Nanobody edits at the surface of a C2 domain-containing protein

The target is a C2 domain-containing protein from Artiodactyla, possibly a single domain of it: MELERKRRGEKFADKKPKVQLAISYKDAKLTILVKHMKNIHLPDGSAPSAHVEFYLLPYPSEARRRKTKSVPKCTDPTYNEIVVYDEVTELQGHVLMLIVKSKTTFVGAINIQLCSVTLNEEKWYPLGNSII

The starting binder is a nanobody, numbered sequentially along its chain: QVQLVETGGGLVQAGGSLRLSCAASGNISSFHILGWYRQAPGKQRELVAAIIGERIKVYADSVQGRFTISRDNAKNAVYLQMNSLTPEDTAVYFCNARRFLGGRDFYEPAYWGQGTQVTVSS

Predicted complex (target, then binder):
């Protein structure tokens, strides 16, 4: 009973939605490797056909939006895609905004303060229910 | 410090329309994310609509096609046009604003209004 509850609690914690990224910065080029996501769901609990959209704050625009492919009907998709922003002359004050969508449906998001990132390291980032 | 004040809430019949306004005490042109969230009794606050920068709009699936977010920098205001309302849209609606400052002030918190009640009767 205690072992089953502890194992169940660990599995519940592992069900939090998250995205795995590696972020690199060199020669004014910001590069994001988008590897995997885990435990992503539509609001009704079903598997999304998810893609990832990126904006670079404080100066977002449609021209600077980046997108991954969509992976159909998968709660744990794999992308292994690279997203690039040129002419990023410094990381201080920049926020990488990541929004997960299934077609038009919002799935999750995270804002990543780039000055706080350990570069060149694969890391899992939690996805929240808020863009702000 | 910026204050946000929502107006335009009220009672409306199903199928009707309302326009919410969010007035800011400061200059909203510096804000990078503006949004509307709602909270129904017994539920968690949820995203309704957000505008990223000047023109990039994100909507909750439940309001897509019915609601429109906009900003007017000259009037220091954010709007939410709500059409084809249903009782499921009944909630307190909050506007918010977030900006990301360069340098030392990078961690400025988001600003939230106090909310306005929208009630849709059948």
């Amino acid at each position: 009973m205690e072992l089953e509850r502890k194992r169940r609690g660990e599995k519940f914690a592992d069900k939090k939605p998250k995205v795995q990224l590696a972020i690199s910065y060199k020669d004014a080029k910001l590069t994001i490797l988008v590897k995997h996501m885990k435990n992503i769901h539509l609001p009704d609990g079903s598997a999304p056909s998810a893609h990832v959209e990126f904006y670079l704050l404080p100066y977002p625009s449609e021209a600077r939006r980046r997108k991954t492919k969509s992976v159909p009907k998968c709660t744990d998709p794999t992308y292994n895609e690279i997203v690039v922003y040129d002419e990023v002359t410094e990381l201080q004050g920049h926020v990488l905004m990541l929004i997960v969508k299934s077609k038009t449906t919002f799935v999750g998001a995270i804002n990543i303060q780039l000055c706080s990132v350990t570069l060149n390291e694969e890391k899992w980032y939690p996805l929240g229910n808020s863009i702000i | 410090q910026v204050q946000l004040v929502e107006t335009g809430g009220g009672l409306v019949q199903a199928g009707g329309s309302l326009r919410l306004s969010c007035a800011a005490s400061g200059n909203i042109s510096s804000f990078h994310i503006l949004g509307w969230y709602r909270q129904a009794p017994g539920k968690q606050r949820e995203l309704v609509a957000a505008i990223i920068g000047e023109r990039i709009k994100v909507y909750a699936d439940s309001v897509q096609g019915r609601f429109t977010i906009s900003r007017d920098n000259a009037k220091n205001a954010v709007y939410l046009q709500m059409n084809s309302l249903t009782p499921e849209d009944t909630a307190v609606y909050f506007c918010n604003a977030r900006r990301f400052l360069g340098g030392r002030d990078f961690y400025e918190p988001a600003y939230w209004g106090q909310g306005t009640q929208v009630t849709v009767s059948s």

All structures and binding outcomes here are predictions, with no measured affinity behind them.

The first design makes the edit Gly53→Val in CDR2, and the modelled interaction gets much stronger. Glycine only grazes target Pro60, whereas valine rests against Tyr55, Pro60 and Ser61, plausibly filling space beside the two rings. Binder Arg55 also gains a salt bridge to target Glu62. This design becomes the template, the running best on which further edits are made.

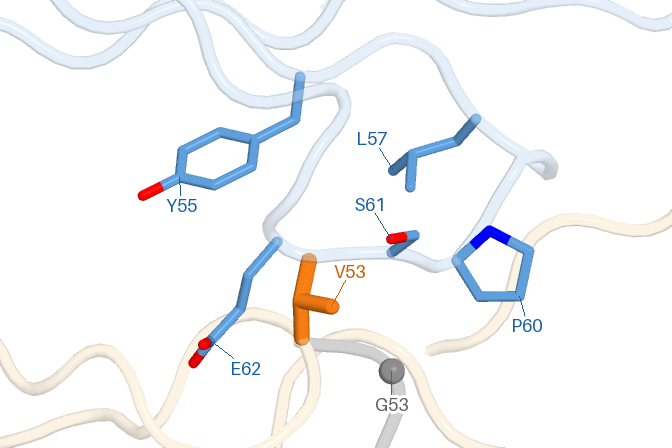
Gly53→Val beside target Tyr55, Pro60, Ser61 and Glu62, with the old side chain gray, the new one orange and target residues blue. These views use one predicted model apiece and draw its polar contacts as dashes; the description keeps to bonds found in a majority of the models.

Tyr107→Trp in CDR3 ranks worse. The template's tyrosine has no stable partner, and the larger indole reaches target Leu57 and Asn111. However, binder Ile33 leaves target Met97, and framework Tyr37 loses its contact with target Ser130 and its hydrogen bond to the Ile131 backbone. These losses may outweigh the gain, and the edit is dropped.

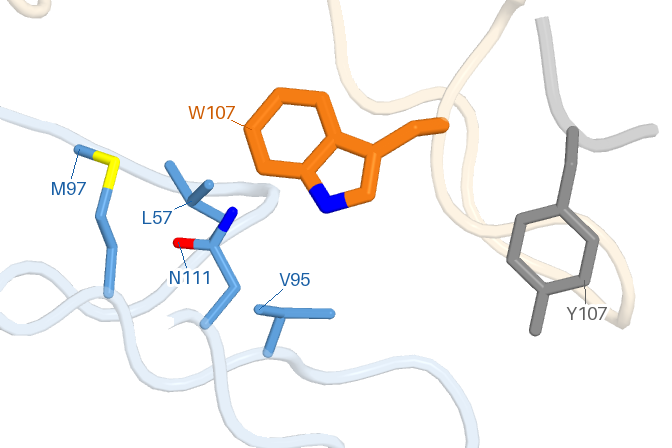
Tyr107→Trp near target Leu57, Val95, Met97 and Asn111, with the old binder laid onto the new pose.

Combining Val53→Glu, Ile56→Trp and Tyr59→Thr in CDR2 is predicted to be strongly deleterious, and the complex cannot be modelled reliably. In the template, Val53 lies on target Tyr55 and Pro60, Ile56 touches Glu62 and Arg65, and binder Tyr59 forms backbone hydrogen bonds with Thr104 and Phe106. An acid on a nonpolar patch or an oversized ring could each disturb this arrangement.

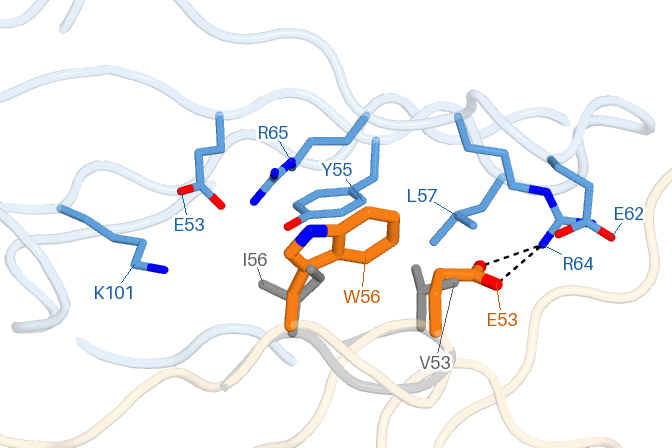
Ile56→Trp and Val53→Glu with target Tyr55, Glu62 and Arg65.

With Ile52→Met and Arg55→Glu in CDR2 and Gly103→Ser in CDR3, the design ranks far worse and has no dependable placement. The template's Ile52 sits against target Tyr55 and Ile99, while Gly103 only skims Gln92 and Gly93. Reversing the charge at binder position 55 would turn the salt bridge with target Glu62 into repulsion, a plausible but unisolated cause.

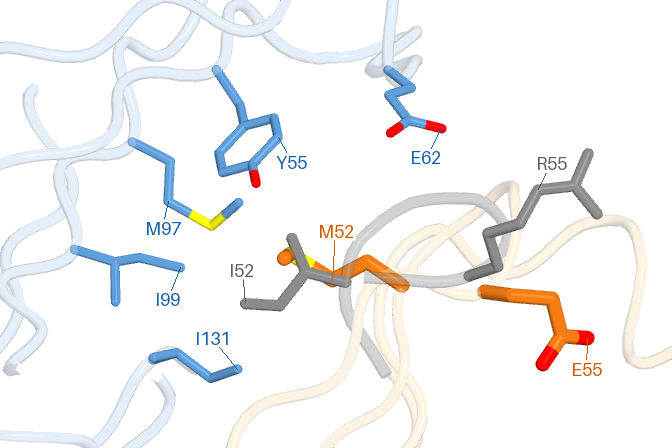
Ile52→Met and Arg55→Glu with target Tyr55, Glu62, Met97 and Ile99.

His32→Gln and Ile33→Ser in CDR1, together with Phe100→Leu in CDR3, make the modelled interaction much weaker, leaving the binding mode uncertain. The original residues cover a hydrophobic stretch of the target: His32 at Leu57 and Pro58, Ile33 at Met97 and Ile131, and Phe100 at Leu57 and Val95. Smaller or more polar replacements probably cover it less well.

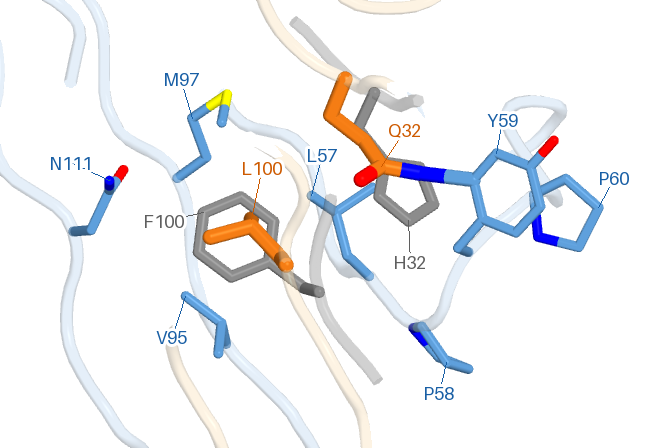
Phe100→Leu and His32→Gln with target Leu57, Pro58 and Val95.

Another design carries Glu54→His in CDR2 with Phe100→Met and Gly102→Ile in CDR3. It ranks far worse and yields no trustworthy complex. In the template, Glu54 only brushes target Glu62, and Gly102 lies lightly against Pro58 and Gly93. Losing the Phe100 ring from target Leu57 and Val95 may be responsible, although a branched residue at 102 could also strain the loop.

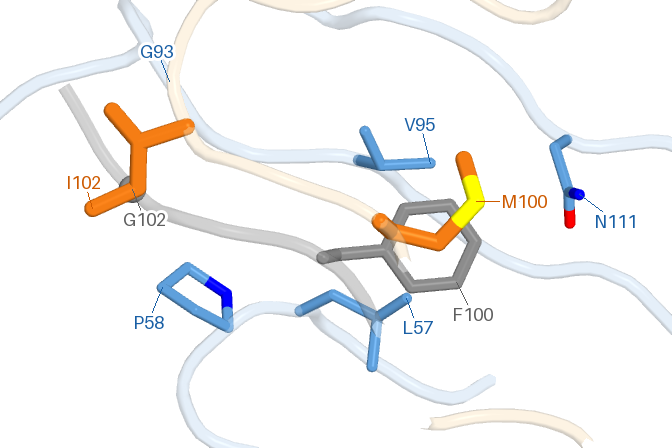
Phe100→Met and Gly102→Ile with target Leu57, Pro58, Gly93 and Val95.

Lys57→Arg and Tyr59→His in CDR2, plus Arg98→Asp in CDR3, are predicted to be highly deleterious, with no settled position for the binder. The template's Lys57 has only marginal contact with target Lys101 and Thr104, as does Arg98 with Ile132. Binder Tyr59 bonds through its backbone, which histidine could also do, so these contacts do not explain the result.

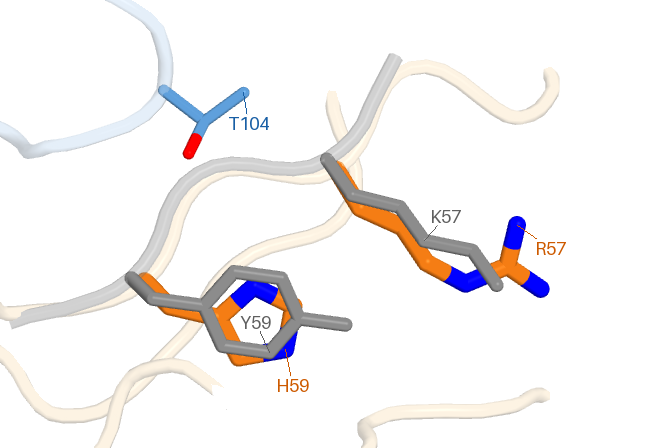
Tyr59→His and Lys57→Arg near target Thr104.

The design with Arg55→Ala, Tyr59→Phe and Gly102→Phe ranks worse. Phe59 keeps the backbone hydrogen bonds to target Thr104 and Phe106, and Phe102 adds contact with target Pro58 and Tyr59. Ala55 makes a backbone hydrogen bond to target Glu62 but cannot form the salt bridge, a loss that may offset the added packing. The template stands.

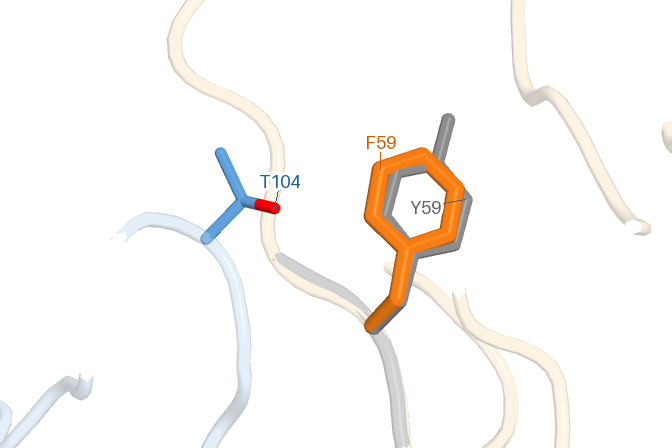
Tyr59→Phe beside target Thr104.

The single edit Ile56→Leu makes the modelled interaction much weaker. Isoleucine touches target Glu62 and Arg65, whereas leucine, which branches one carbon farther from the backbone, lies against Glu53, Tyr55 and Lys101. The side chain exchanges one set of partners for another, which does not by itself explain so large a drop. The edit is not kept.

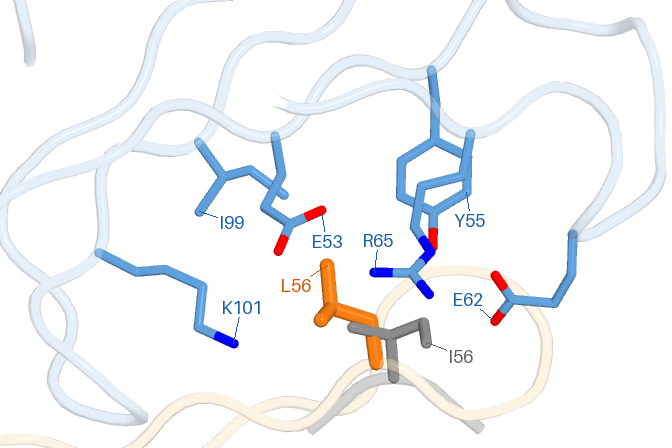
Ile56→Leu among target Glu53, Tyr55, Glu62, Arg65 and Lys101.

His32→Arg, Tyr59→Phe and Phe100→Pro together rank far worse, and no reliable arrangement emerges. Phenylalanine at binder position 59 preserves the backbone bonds to target Thr104 and Phe106 in an earlier design, so the other edits are likelier causes. They remove the rings that cover target Leu57, Pro58 and Val95, and proline also restricts the CDR3 backbone.

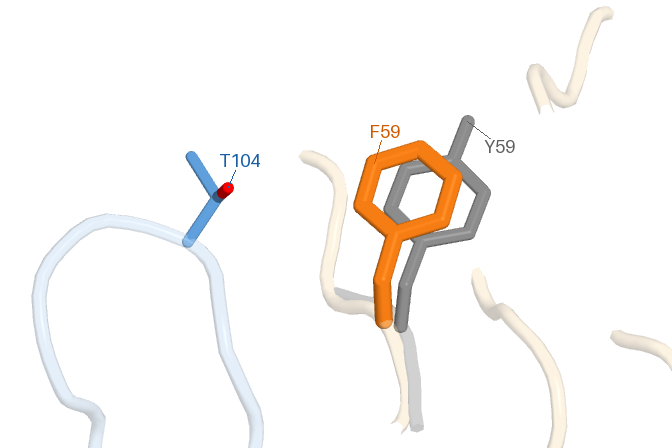
Tyr59→Phe next to target Thr104.

Ile56→Leu, Arg98→Gln and Tyr107→Trp in combination are predicted to be beneficial. Leu56 again meets target Glu53, Tyr55 and Lys101. Gln98 settles against target Ile132, which arginine only grazes, and Trp107 now spans Leu57, Met97 and Ile132, a hydrophobic surface suited to an indole. Binder Ile33 also gains Ile132, while Tyr37 loses its contacts with the target's C-terminus.

Since Leu56 and Trp107 each rank worse alone, the edits appear to depend on context. The shorter, neutral Gln98 may make room for the tryptophan, but no design tests it separately. All three are carried into the new template.

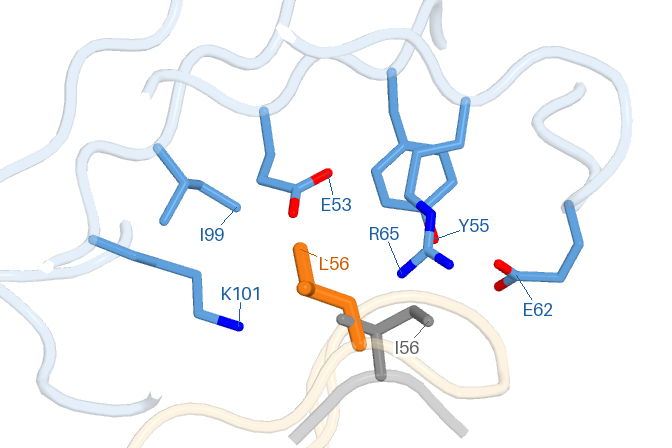
Ile56→Leu with target Glu53, Tyr55, Glu62, Arg65 and Lys101.

With Val53→Gly, Lys57→Thr and Gly102→Ala, the modelled interaction gets stronger. Gly53 gives up most of valine's contact with target Tyr55 and Pro60, so valine is dispensable in this setting. Thr57 keeps the backbone hydrogen bond to target Lys101 while removing a positive charge near it. Ala102 fits against target Pro58 and Gly93, where glycine only skims Gly93. Elsewhere, binder Ile52 gains target Met97, Leu56 gains Arg65, and Asp61 bonds to Thr105. No edit can be credited individually, and the set becomes the template.

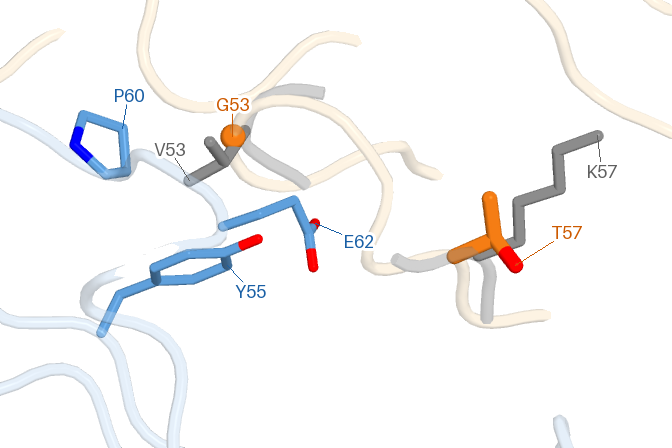
Val53→Gly and Lys57→Thr with target Tyr55, Pro60 and Glu62.

Ile52→Phe, Gly53→Arg and Trp107→Tyr give a design that ranks far worse and docks differently. Phe52 still meets target Tyr55, Met97 and Ile99, but trades Ile131 for Leu57. Arg53 ends up close to the like charge of target Lys101, and Tyr107 leaves the tryptophan's site for target Tyr55, Tyr59 and Ala63. The added bulk in CDR2 may be incompatible with the template's orientation.

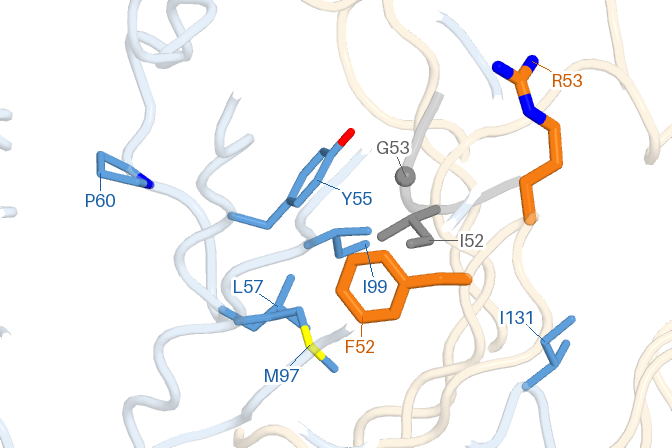
Ile52→Phe and Gly53→Arg with target Tyr55, Pro60, Met97 and Ile99.

On its own, Phe100→Ala is predicted to be severely deleterious, and the binder can no longer be placed with confidence. The template's phenyl ring covers target Leu57, Gly93 and Val95, which a methyl group cannot span. This isolated edit points to Phe100 as an anchor, consistent with the poor ranking of the designs containing leucine, methionine or proline here.

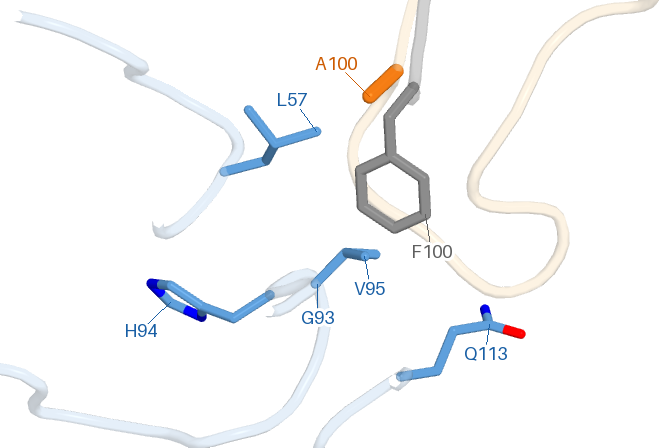
Phe100→Ala near target Leu57, Gly93 and Val95, with the variant laid onto the earlier design's pose.

The modelled interaction gets much weaker with Leu56→Ile, Tyr59→Gln and Trp107→Gln, and the binder shifts. Ile56 keeps target Tyr55 but exchanges Glu53, Arg65 and Lys101 for Ser61 and Glu62. Gln59 loses the backbone bonds to target Thr104 and Phe106, and Gln107 only brushes Gly93, Val95 and Gln113. The design apparently loosens both the backbone pairing and the hydrophobic cover.

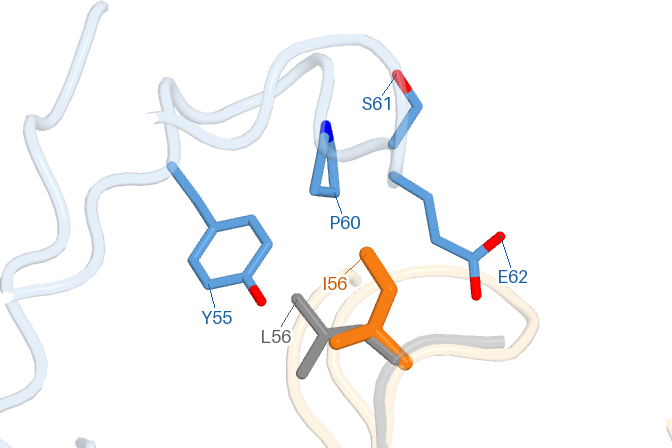
Leu56→Ile with target Tyr55, Ser61 and Glu62, with the old binder laid onto the new pose.

A design bearing His32→Arg, Tyr59→Gln and Asp105→Glu ranks far worse, again with a displaced binder. His32 in the template touches target Leu57 and Pro60 and bonds to the Pro58 backbone, whereas arginine only grazes Ile132. Gln59 swaps the pairing with target Thr104 and Phe106 for a backbone bond to Gln92. In CDR3, Asp105 hydrogen-bonds to target Gln92 and Gln113, while the longer glutamate lies against Lys101. Any of these losses could contribute.

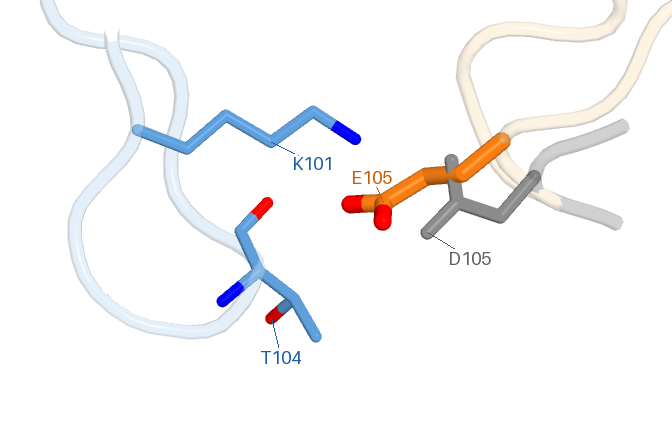
Asp105→Glu near target Lys101 and Thr104, with the old binder laid onto the new pose.

Restoring starting residues through Leu56→Ile, Gln98→Arg and Trp107→Tyr is predicted to be strongly deleterious. The binder shifts, and Ile56 lies by target Tyr55, Ser61 and Glu62. Arg98 still touches target Ile132, but Tyr107 finds no lasting partner. Binder His32, Leu47 and Ile52 lose target Leu57, Ile131 and Ile99, respectively. Leu56, Gln98 and Trp107 therefore seem to support the template's orientation as a group.

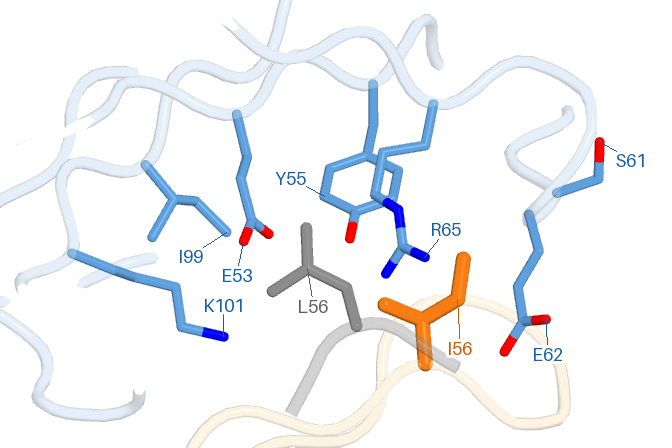
Leu56→Ile among target Glu53, Tyr55, Ser61, Glu62, Arg65 and Lys101.

The best design overall is the template carrying Ile56→Leu, Lys57→Thr, Arg98→Gln, Gly102→Ala and Tyr107→Trp, with glycine back at position 53. It ranks far better than the starting nanobody, its predicted interface is confident, and its sequence is: QVQLVETGGGLVQAGGSLRLSCAASGNISSFHILGWYRQAPGKQRELVAAIIGERLTVYADSVQGRFTISRDNAKNAVYLQMNSLTPEDTAVYFCNAQRFLAGRDFWEPAYWGQGTQVTVSS

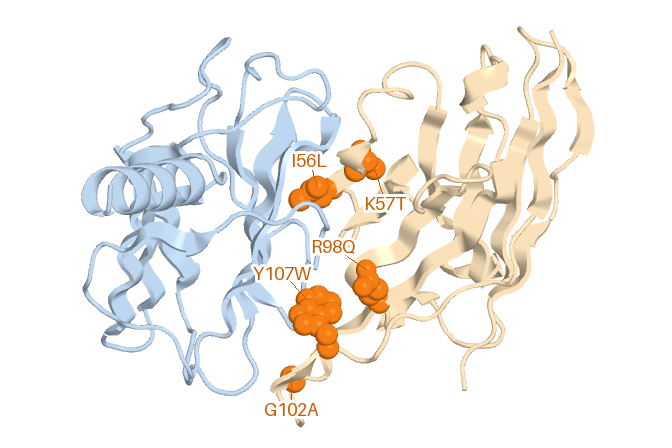
The whole final complex, with the target pale blue, the binder pale orange and side chains that differ from the start as orange spheres.

The predictions favor a binder that covers the target's hydrophobic surface at Tyr55, Leu57, Val95, Met97, Ile99, Ile131 and Ile132. The clearest need is a large ring at binder position 100, where only phenylalanine is supported. Aliphatic Ile33 and Ile52 and the ring of His32 extend this cover, although none is tested alone. Leu56 and Trp107 are favored together with neutral Gln98, and a small alanine at 102 fits beside target Pro58. Around the edge, the best model pairs the backbone of binder Thr57 and Tyr59 with target Lys101, Thr104 and Phe106, and uses the short acid Asp105 to bond with target Gln92 and Gln113.

The predictions disfavor shrinking binder Phe100 and, less certainly because the edits come in groups, polar replacements in CDR1, glutamine at 59, a charge at 53, or an acid at 55 facing target Glu62. They also argue against judging an edit apart from its neighbors, since Leu56 and Trp107 each rank worse as single edits yet both belong to the best design.